Interviewer: The target is a putative nucleic acid-binding protein from Longimicrobium.

Target sequence: MPKPTLYLDSTIPSVYHDQRTDPERVRWRRITRAWWEHAHERYMLCSSLLIIEEISRGRQSDQVAARKSFAEGLSLLPLTPPVAEAARVYASRKLMPSKPLDDAVHLAAASLYGCKYLVSWNLKHLANPNKRAHLKTVNQELGLSVPVILTPEQLLEIEHEQS

Starting binder: MDFLDLSAEELREQFERMEEFLENVDWDELDDGNEVALIVAKAYLRHMKENGFEEKAKDPEFKKELEEYFEIIEEVGEEYEEKLEELQ

Predicted complex (target, then binder):
């Protein structure tokens, strides 16, 4: 059986390389790194070309280089015009209620390319459970699949339940 | 304009026009749908510029794909210019 496709956004390399020491950031980094140790064995790991654009906006050159190195291990899905059109619908329907609107693009790519999972630490936009019914409705109208949207912590819980 | 009829040099000229628009647009003046469409277009154009534009410039599928992005950018540009005129 082929490995399920898992799309991740820029929060994953960001948290993986986060050097802050407050307890919440340390916990997220630890979880992310633990998950990453086995992720390639379980999933076809992908993102889209947007992740490179997001990483390149960073101001700290060593962090940018580290995050780009992380992204080199991913299959980067192309940003075709249908991705732009789906993302436009998500933004116009206020699935992304505030800026930045980059998350609409990640959601559009994961949906259009039929990814099983979309994994993000962004609890306000992508990982927000209150938006899941709205997404399902919009994707049904667009004829797109609906990824299972999870944080790395939630994904680890599912992996334990299924093993 | 039918991008299938463009030479590689003509295609590059259109590509550069799209880049110039993206460099000069006031992103704060875009509505959310138009802003996100241009976010995607910008990422797409950057990738194509850095990854084999010359070889792809002869590919009919690339020409059609770029034409679709041109149409998106033109539509946004027209709405953007109309909005600027209303504010003047």
């Amino acid at each position: 059986m082929p490995k399920p496709t898992l799309y991740l956004d820029s929060t994953i390399p960001s948290v993986y390389h986060d050097q802050r020491t407050d307890p919440e950031r340390v916990r997220w980094r630890r979880i992310t790194r633990a998950w990453w140790e086995h992720a390639h064995e379980r999933y076809m790991l992908c993102s889209s070309l947007l992740i490179i654009e997001e990483i390149s906006r960073g101001r700290q050159s060593d962090q940018v280089a580290a995050r780009k190195s992380f992204a080199e291990g991913l299959s980067l899905l192309p940003l075709t015009p249908p991705v732009a059109e789906a993302a436009r619908v998500y933004a116009s329907r206020k699935l992304m209620p505030s800026k930045p609107l980059d998350d609409a693009v990640h959601l559009a790519a994961a949906s259009l390319y039929g990814c099983k999972y979309l994994v993000s630490w962004n609890l306000k936009h992508l990982a927000n459970p209150n938006k899941r019914a709205h997404l399902k409705t919009v994707n049904q109208e667009l004829g797109l699949s609906v990824p299972v949207i999870l944080t790395p912590e939630q994904l680890l819980e599912i992996e334990h339940e299924q093993s | 304009m039918d991008f299938l009829d463009l030479s590689a040099e003509e295609l590059r000229e259109q590509f550069e026009r799209m880049e110039e628009f993206l460099e000069n647009v006031d992103w704060d003046e875009l509505d959310d749908g138009n802003e996100v469409a241009l976010i995607v277009a910008k990422a797409y154009l950057r990738h194509m510029k850095e990854n084999g534009f010359e070889e792809k410039a002869k590919d009919p599928e690339f020409k059609k794909e770029l034409e679709e992005y041109f149409e998106i950018i033109e539509e946004v540009g027209e709405e953007y210019e109309e909005k600027l005129e209303e504010l003047q």

Designer: Every structure and binding outcome here is predicted from a model of the interface, not measured.

Interviewer: What does E75D do in the binder's helix 4?

Designer: Predicted affinity falls. Glu75 forms a salt bridge with the target's Arg88, which the shorter Asp75 probably cannot reach. Contacts with target Ala91 and Pro81 also disappear, so the bridge may not be the whole explanation. The starting binder remains the parent sequence.

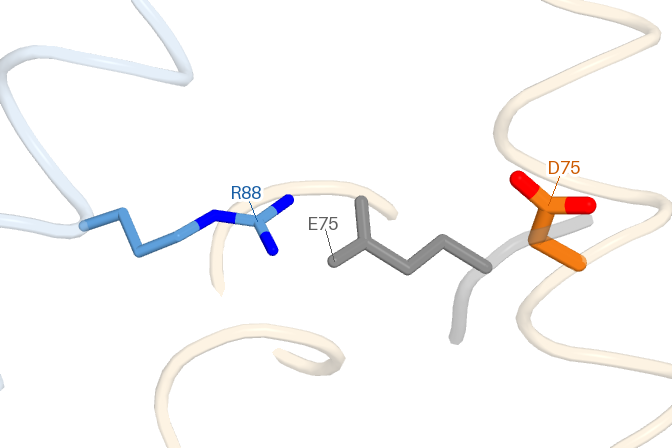
E75D beside target Arg88, with the old side chain gray, the new one orange and target residues blue. The close-ups each come from a single predicted structure, whose polar contacts are dashed; the description keeps to bonds found in a majority of the models.

Interviewer: And H47L in helix 2, with I72L in helix 4?

Designer: The prediction hardly moves, and neither is kept. Leu47 rests against target Leu49 as the histidine does, while either side chain at 72 only grazes target Ala84 and Arg88.

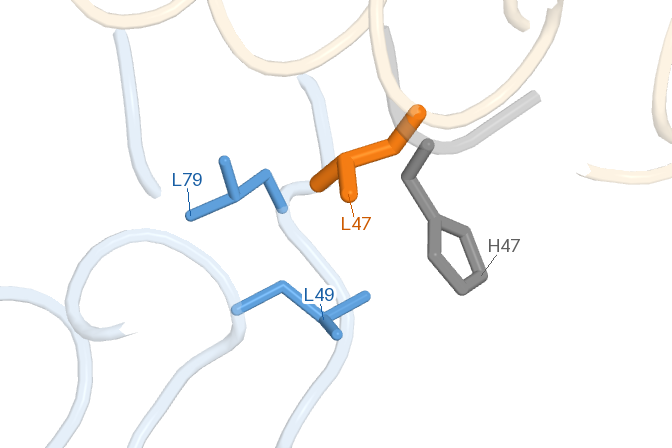
H47L with target Leu49 and Leu79.

Interviewer: What about A43V in helix 2?

Designer: It comes out ahead in the prediction and joins the parent sequence. Ala43 scarcely reaches the target, whereas Val43 sits against its Leu49, Leu50, Glu53 and Leu79. The added methyl groups probably fill a gap in this leucine-rich patch.

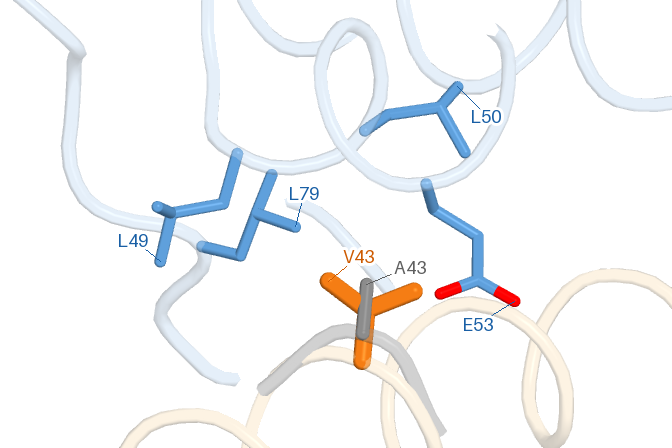
A43V among target Leu49, Leu50, Glu53 and Leu79.

Interviewer: How do D32E, E35R, V36F and E65V fare together?

Designer: That is a large predicted loss. The model cannot place the binder reliably, so the new contacts are unknown. In the parent sequence, Asp32 and Glu35 pair with target Lys94 and Lys99, Val36 nestles among target Ala87, Arg88, Ala91 and Leu101, and Glu65 touches target Pro81. Arginine could repel Lys99 and phenylalanine could crowd its site, but neither is tested alone.

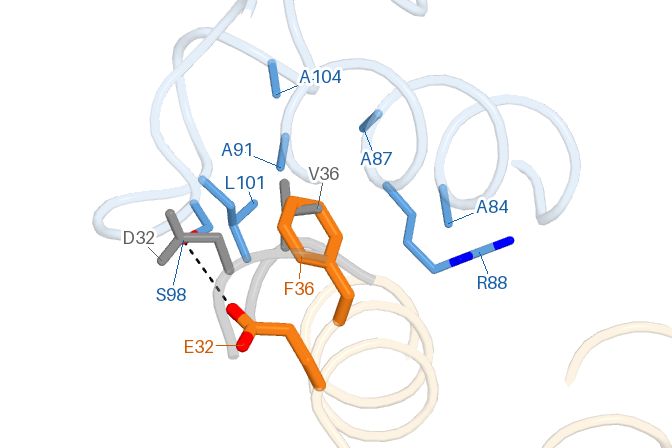
V36F and D32E near target Ala87, Arg88, Ala91 and Leu101.

Interviewer: What happens with N34Y, V40I, E68I and Y69W?

Designer: The design is far less likely to bind, by the model, and its position is uncertain. The parent's Val40 meets target Leu79, Ala84 and Val105, and its Tyr69 hydrogen-bonds to the target backbone at Leu79 and Thr80. Tryptophan lacks the tyrosine hydroxyl, which may matter, though any of the mutations could contribute.

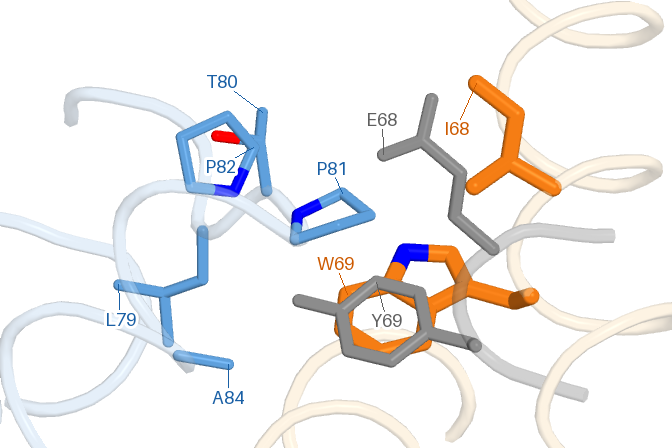
Y69W and E68I near target Leu79, Thr80 and Pro81.

Interviewer: And Y44L in helix 2?

Designer: Predicted affinity falls. Tyr44 only brushes target Leu79, and Leu44 does little more. Elsewhere, the binder's Val36 trades target Arg88 for Ala104, and Glu65 leaves target Pro81. The tyrosine may help position the binder's helices.

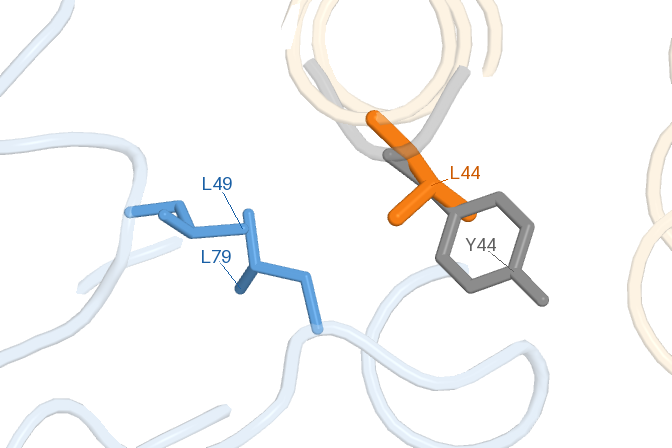
Y44L beside target Leu49 and Leu79.

Interviewer: What comes of E35I with Y44F?

Designer: The pair comes out behind in the prediction. Ile35 still touches target Leu101 but cannot form the glutamate's salt bridge with target Lys99. Phe44 stays peripheral and lacks the hydroxyl. Either change could be responsible.

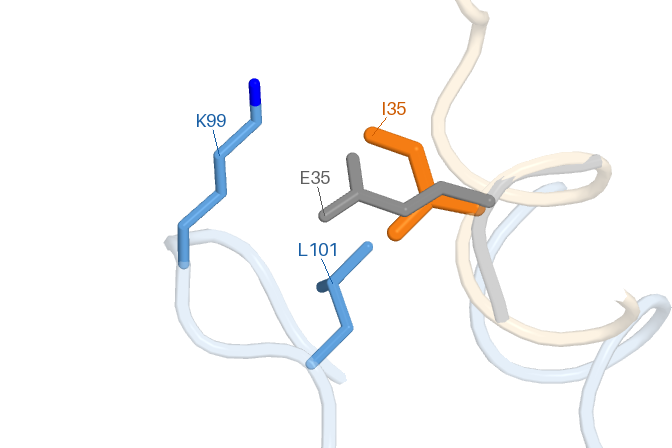
E35I with target Lys99 and Leu101.

Interviewer: How about E65D and E75P, both in helix 4?

Designer: Predicted affinity holds about level, and the parent sequence stays. Asp65 keeps the contact with target Pro81, while Pro75 gives up the salt bridge to target Arg88. Proline also tends to disrupt helices, so the contacts don't explain this tolerance. It cautions against treating that bridge as essential.

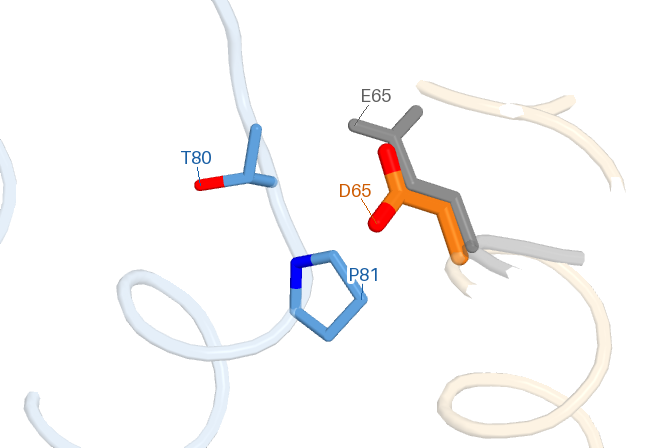
E65D beside target Thr80 and Pro81.

Interviewer: What does H47L do alone, now that Val43 is present?

Designer: It gives a predicted loss. Leu47 still meets target Leu49, but the binder's Val43 loses touch with target Leu49 and Leu50. The leucine may disturb its neighbor's fit, a cost that might not arise in the earlier step with Ala43.

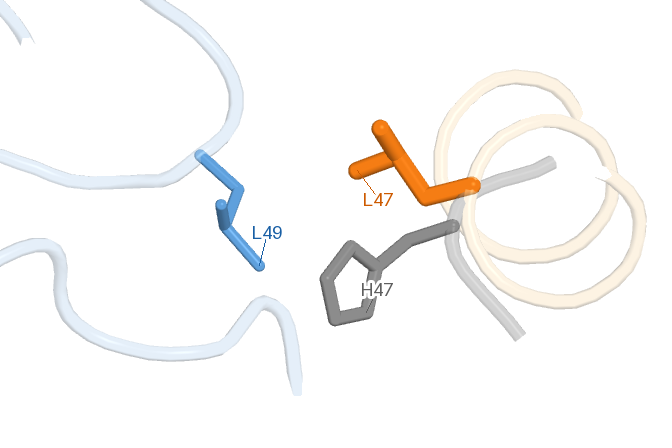
H47L next to target Leu49.

Interviewer: And Y44S with I72V?

Designer: Predicted affinity falls sharply, and no reliable arrangement emerges. The parent's Tyr44 and Ile72 make only glancing contact with the target, so direct contacts don't explain it. Shrinking both might weaken the binder's own core.

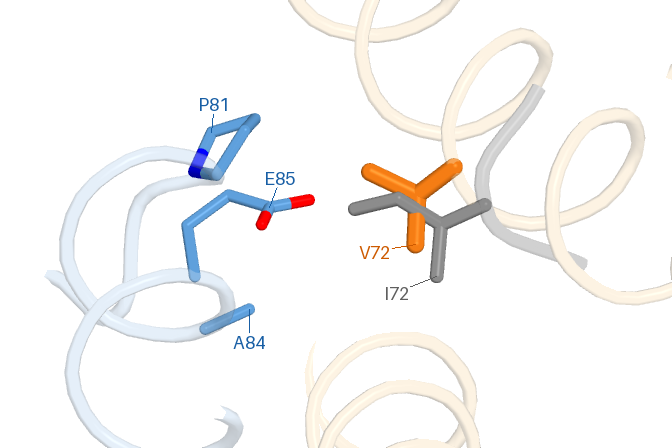
I72V near target Pro81, Ala84 and Glu85.

Interviewer: What follows from D32N, V36M, V40F and E75D?

Designer: They come out far behind in the prediction, with no trustworthy model of the complex. Asn32 removes the charge that pairs with target Lys94, and Asp75 repeats a mutation that is unfavorable alone. Met36 and Phe40 add bulk opposite the target helix carrying Ala84 and Ala87, where room may be scarce.

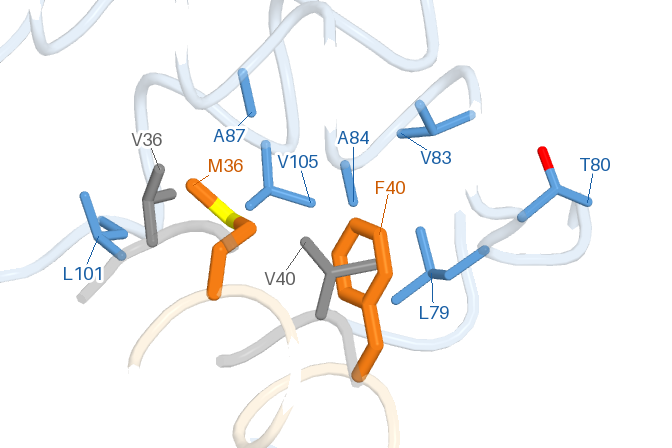
V36M and V40F near target Leu79, Ala84, Ala87, Leu101 and Val105.

Interviewer: What about E68R and E85K, both in the binder's helix 4?

Designer: Predicted affinity rises, and both enter the parent sequence. Arg68 keeps the contact with target Pro81 and adds a salt bridge to the target's Glu85, despite lying near its like-charged Arg88. The binder's Lys85 makes no lasting contact. Replacing an acid near a target acid with a base is a plausible explanation, but the mutations aren't tested separately.

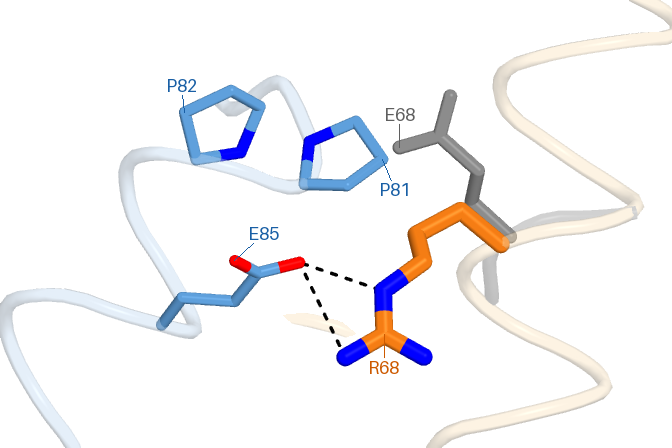
E68R with target Pro81, Pro82 and Glu85.

Interviewer: And E67Q in the same helix?

Designer: The prediction is essentially unchanged, so it isn't kept. Neither Glu67 nor Gln67 engages the target, which probably makes this charge unimportant.

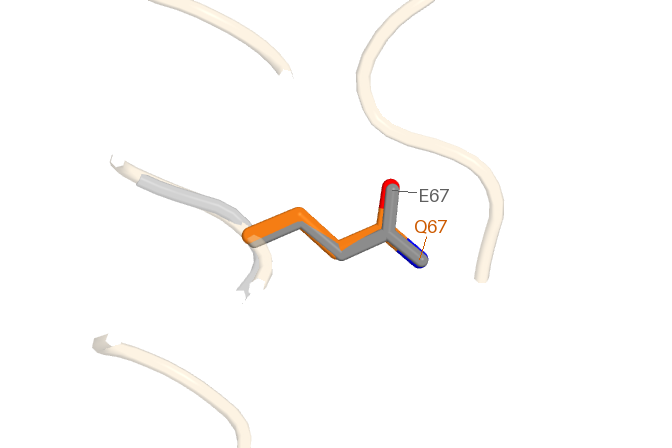
E67Q, with no target residue close enough to be drawn.

Interviewer: How does N34H do in helix 2?

Designer: The design is less likely to bind, by the model. Asn34 hydrogen-bonds to target Arg88 in the current parent sequence, but so does His34, so the contacts leave this loss unexplained.

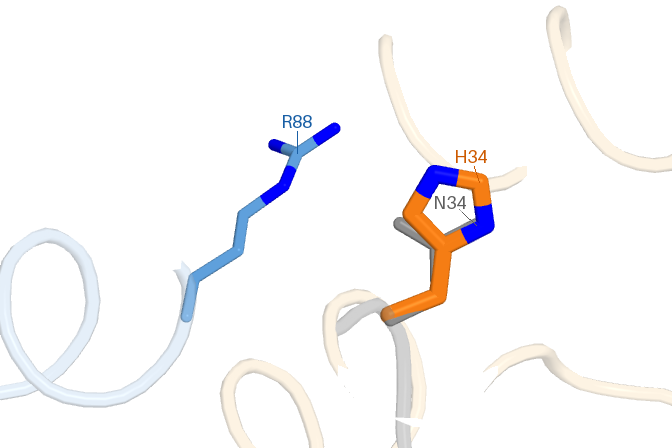
N34H beside target Arg88.

Interviewer: What happens with V40A and I72L?

Designer: They finish about even in the prediction, and the parent sequence stands. Ala40 keeps target Ala84 but loses target Leu79 and Val105. Meanwhile Leu72 settles against target Arg88, and the binder's Glu79 forms a salt bridge with that arginine. The gains and losses may cancel.

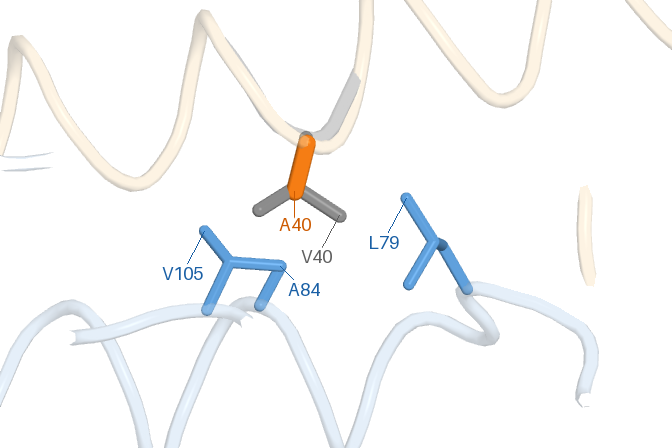
V40A with target Leu79, Ala84 and Val105.

Interviewer: And V36A, A37I, V40A and I72L together?

Designer: That is a predicted gain, and all are carried forward. Ala36 retains only target Ala87, while Ile37 reaches target Ala84 as well as the Arg88 that Ala37 touches. Ala40 meets target Ala84 and Val105, Leu72 meets target Glu85, and the binder's Ile39 gains target Leu101 and Val105. Hydrogen bonds from Asn34 to target Arg88 and from Tyr69 to target Thr80 disappear.

Comparison with the previous step points to V36A and A37I as a pair, at least in this background. Moving bulk from 36 to 37 may let helix 2 sit more snugly.

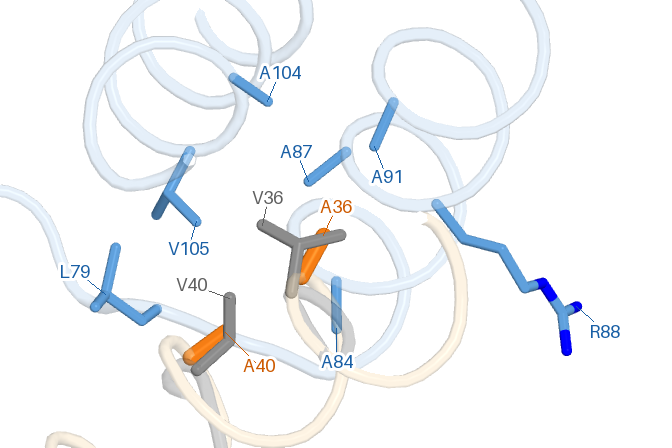
V36A and V40A near target Ala84, Ala87, Arg88 and Val105.

Interviewer: What about A36M, R46W, H47N and Y69T?

Designer: The predicted loss is large, and the binder's placement is unresolved. Trp46 cannot keep the arginine's salt bridge with target Glu53, Thr69 is probably too short to reach the target backbone, and Asn47 replaces a ring touching target Leu49. Met36 also restores bulk opposite target Ala87. The blame can't be divided among them.

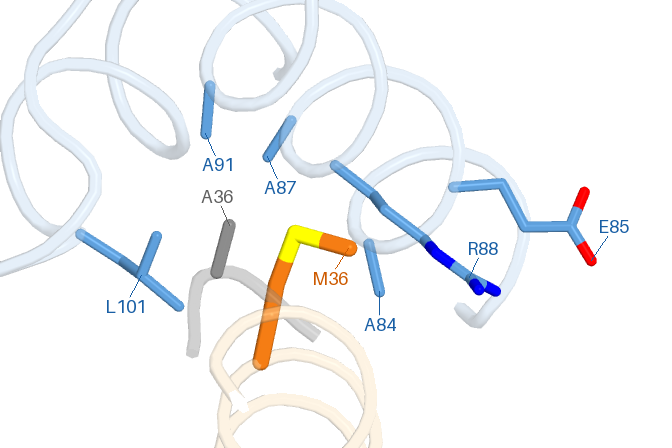
A36M near target Ala87, Arg88, Ala91 and Leu101.

Interviewer: Which design is best overall?

Designer: The one carrying V36A, A37I, V40A, A43V, E68R, I72L and E85K. It comes out far ahead of the start in the prediction, with a confidently modeled interface.

Final binder: MDFLDLSAEELREQFERMEEFLENVDWDELDDGNEAILIAAKVYLRHMKENGFEEKAKDPEFKKELERYFELIEEVGEEYEEKLKELQ

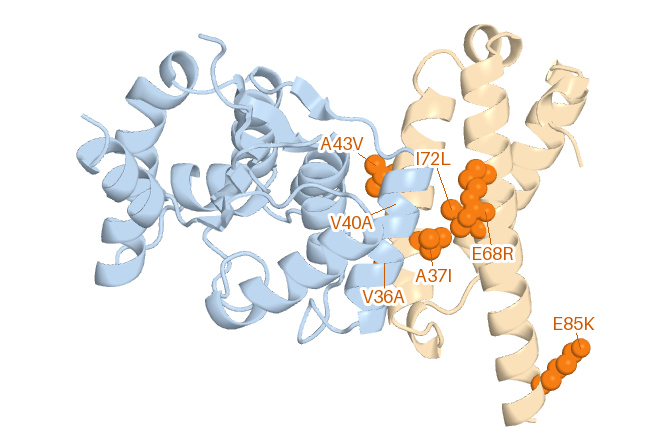
The final complex, with the target pale blue, the binder pale orange and side chains that differ from the start as orange spheres.

Interviewer: So what does this target want from a binder?

Designer: The predictions favor a closely fitted, nonpolar face on helix 2. Val43 against the target's leucine patch has the clearest individual support. Small residues at 36 and 40 combine well with Ile37 opposite target Ala84, Ala87 and Arg88, while Ile39 covers target Leu101 and Val105.

Around that face, the favored design matches charges: Asp32 and Glu35 to target Lys94 and Lys99, Arg46 to target Glu53, Arg68 to target Glu85, and Glu75 to target Arg88. Its Tyr69 hydrogen-bonds to the target backbone at Leu79 and lies against target Pro81.

The predictions also favor keeping Asn34, Tyr44 and His47, and avoiding aspartate at 75. Bulky side chains at 36 or 40 and replacements for Tyr69 look risky, though that evidence comes only from steps with several mutations.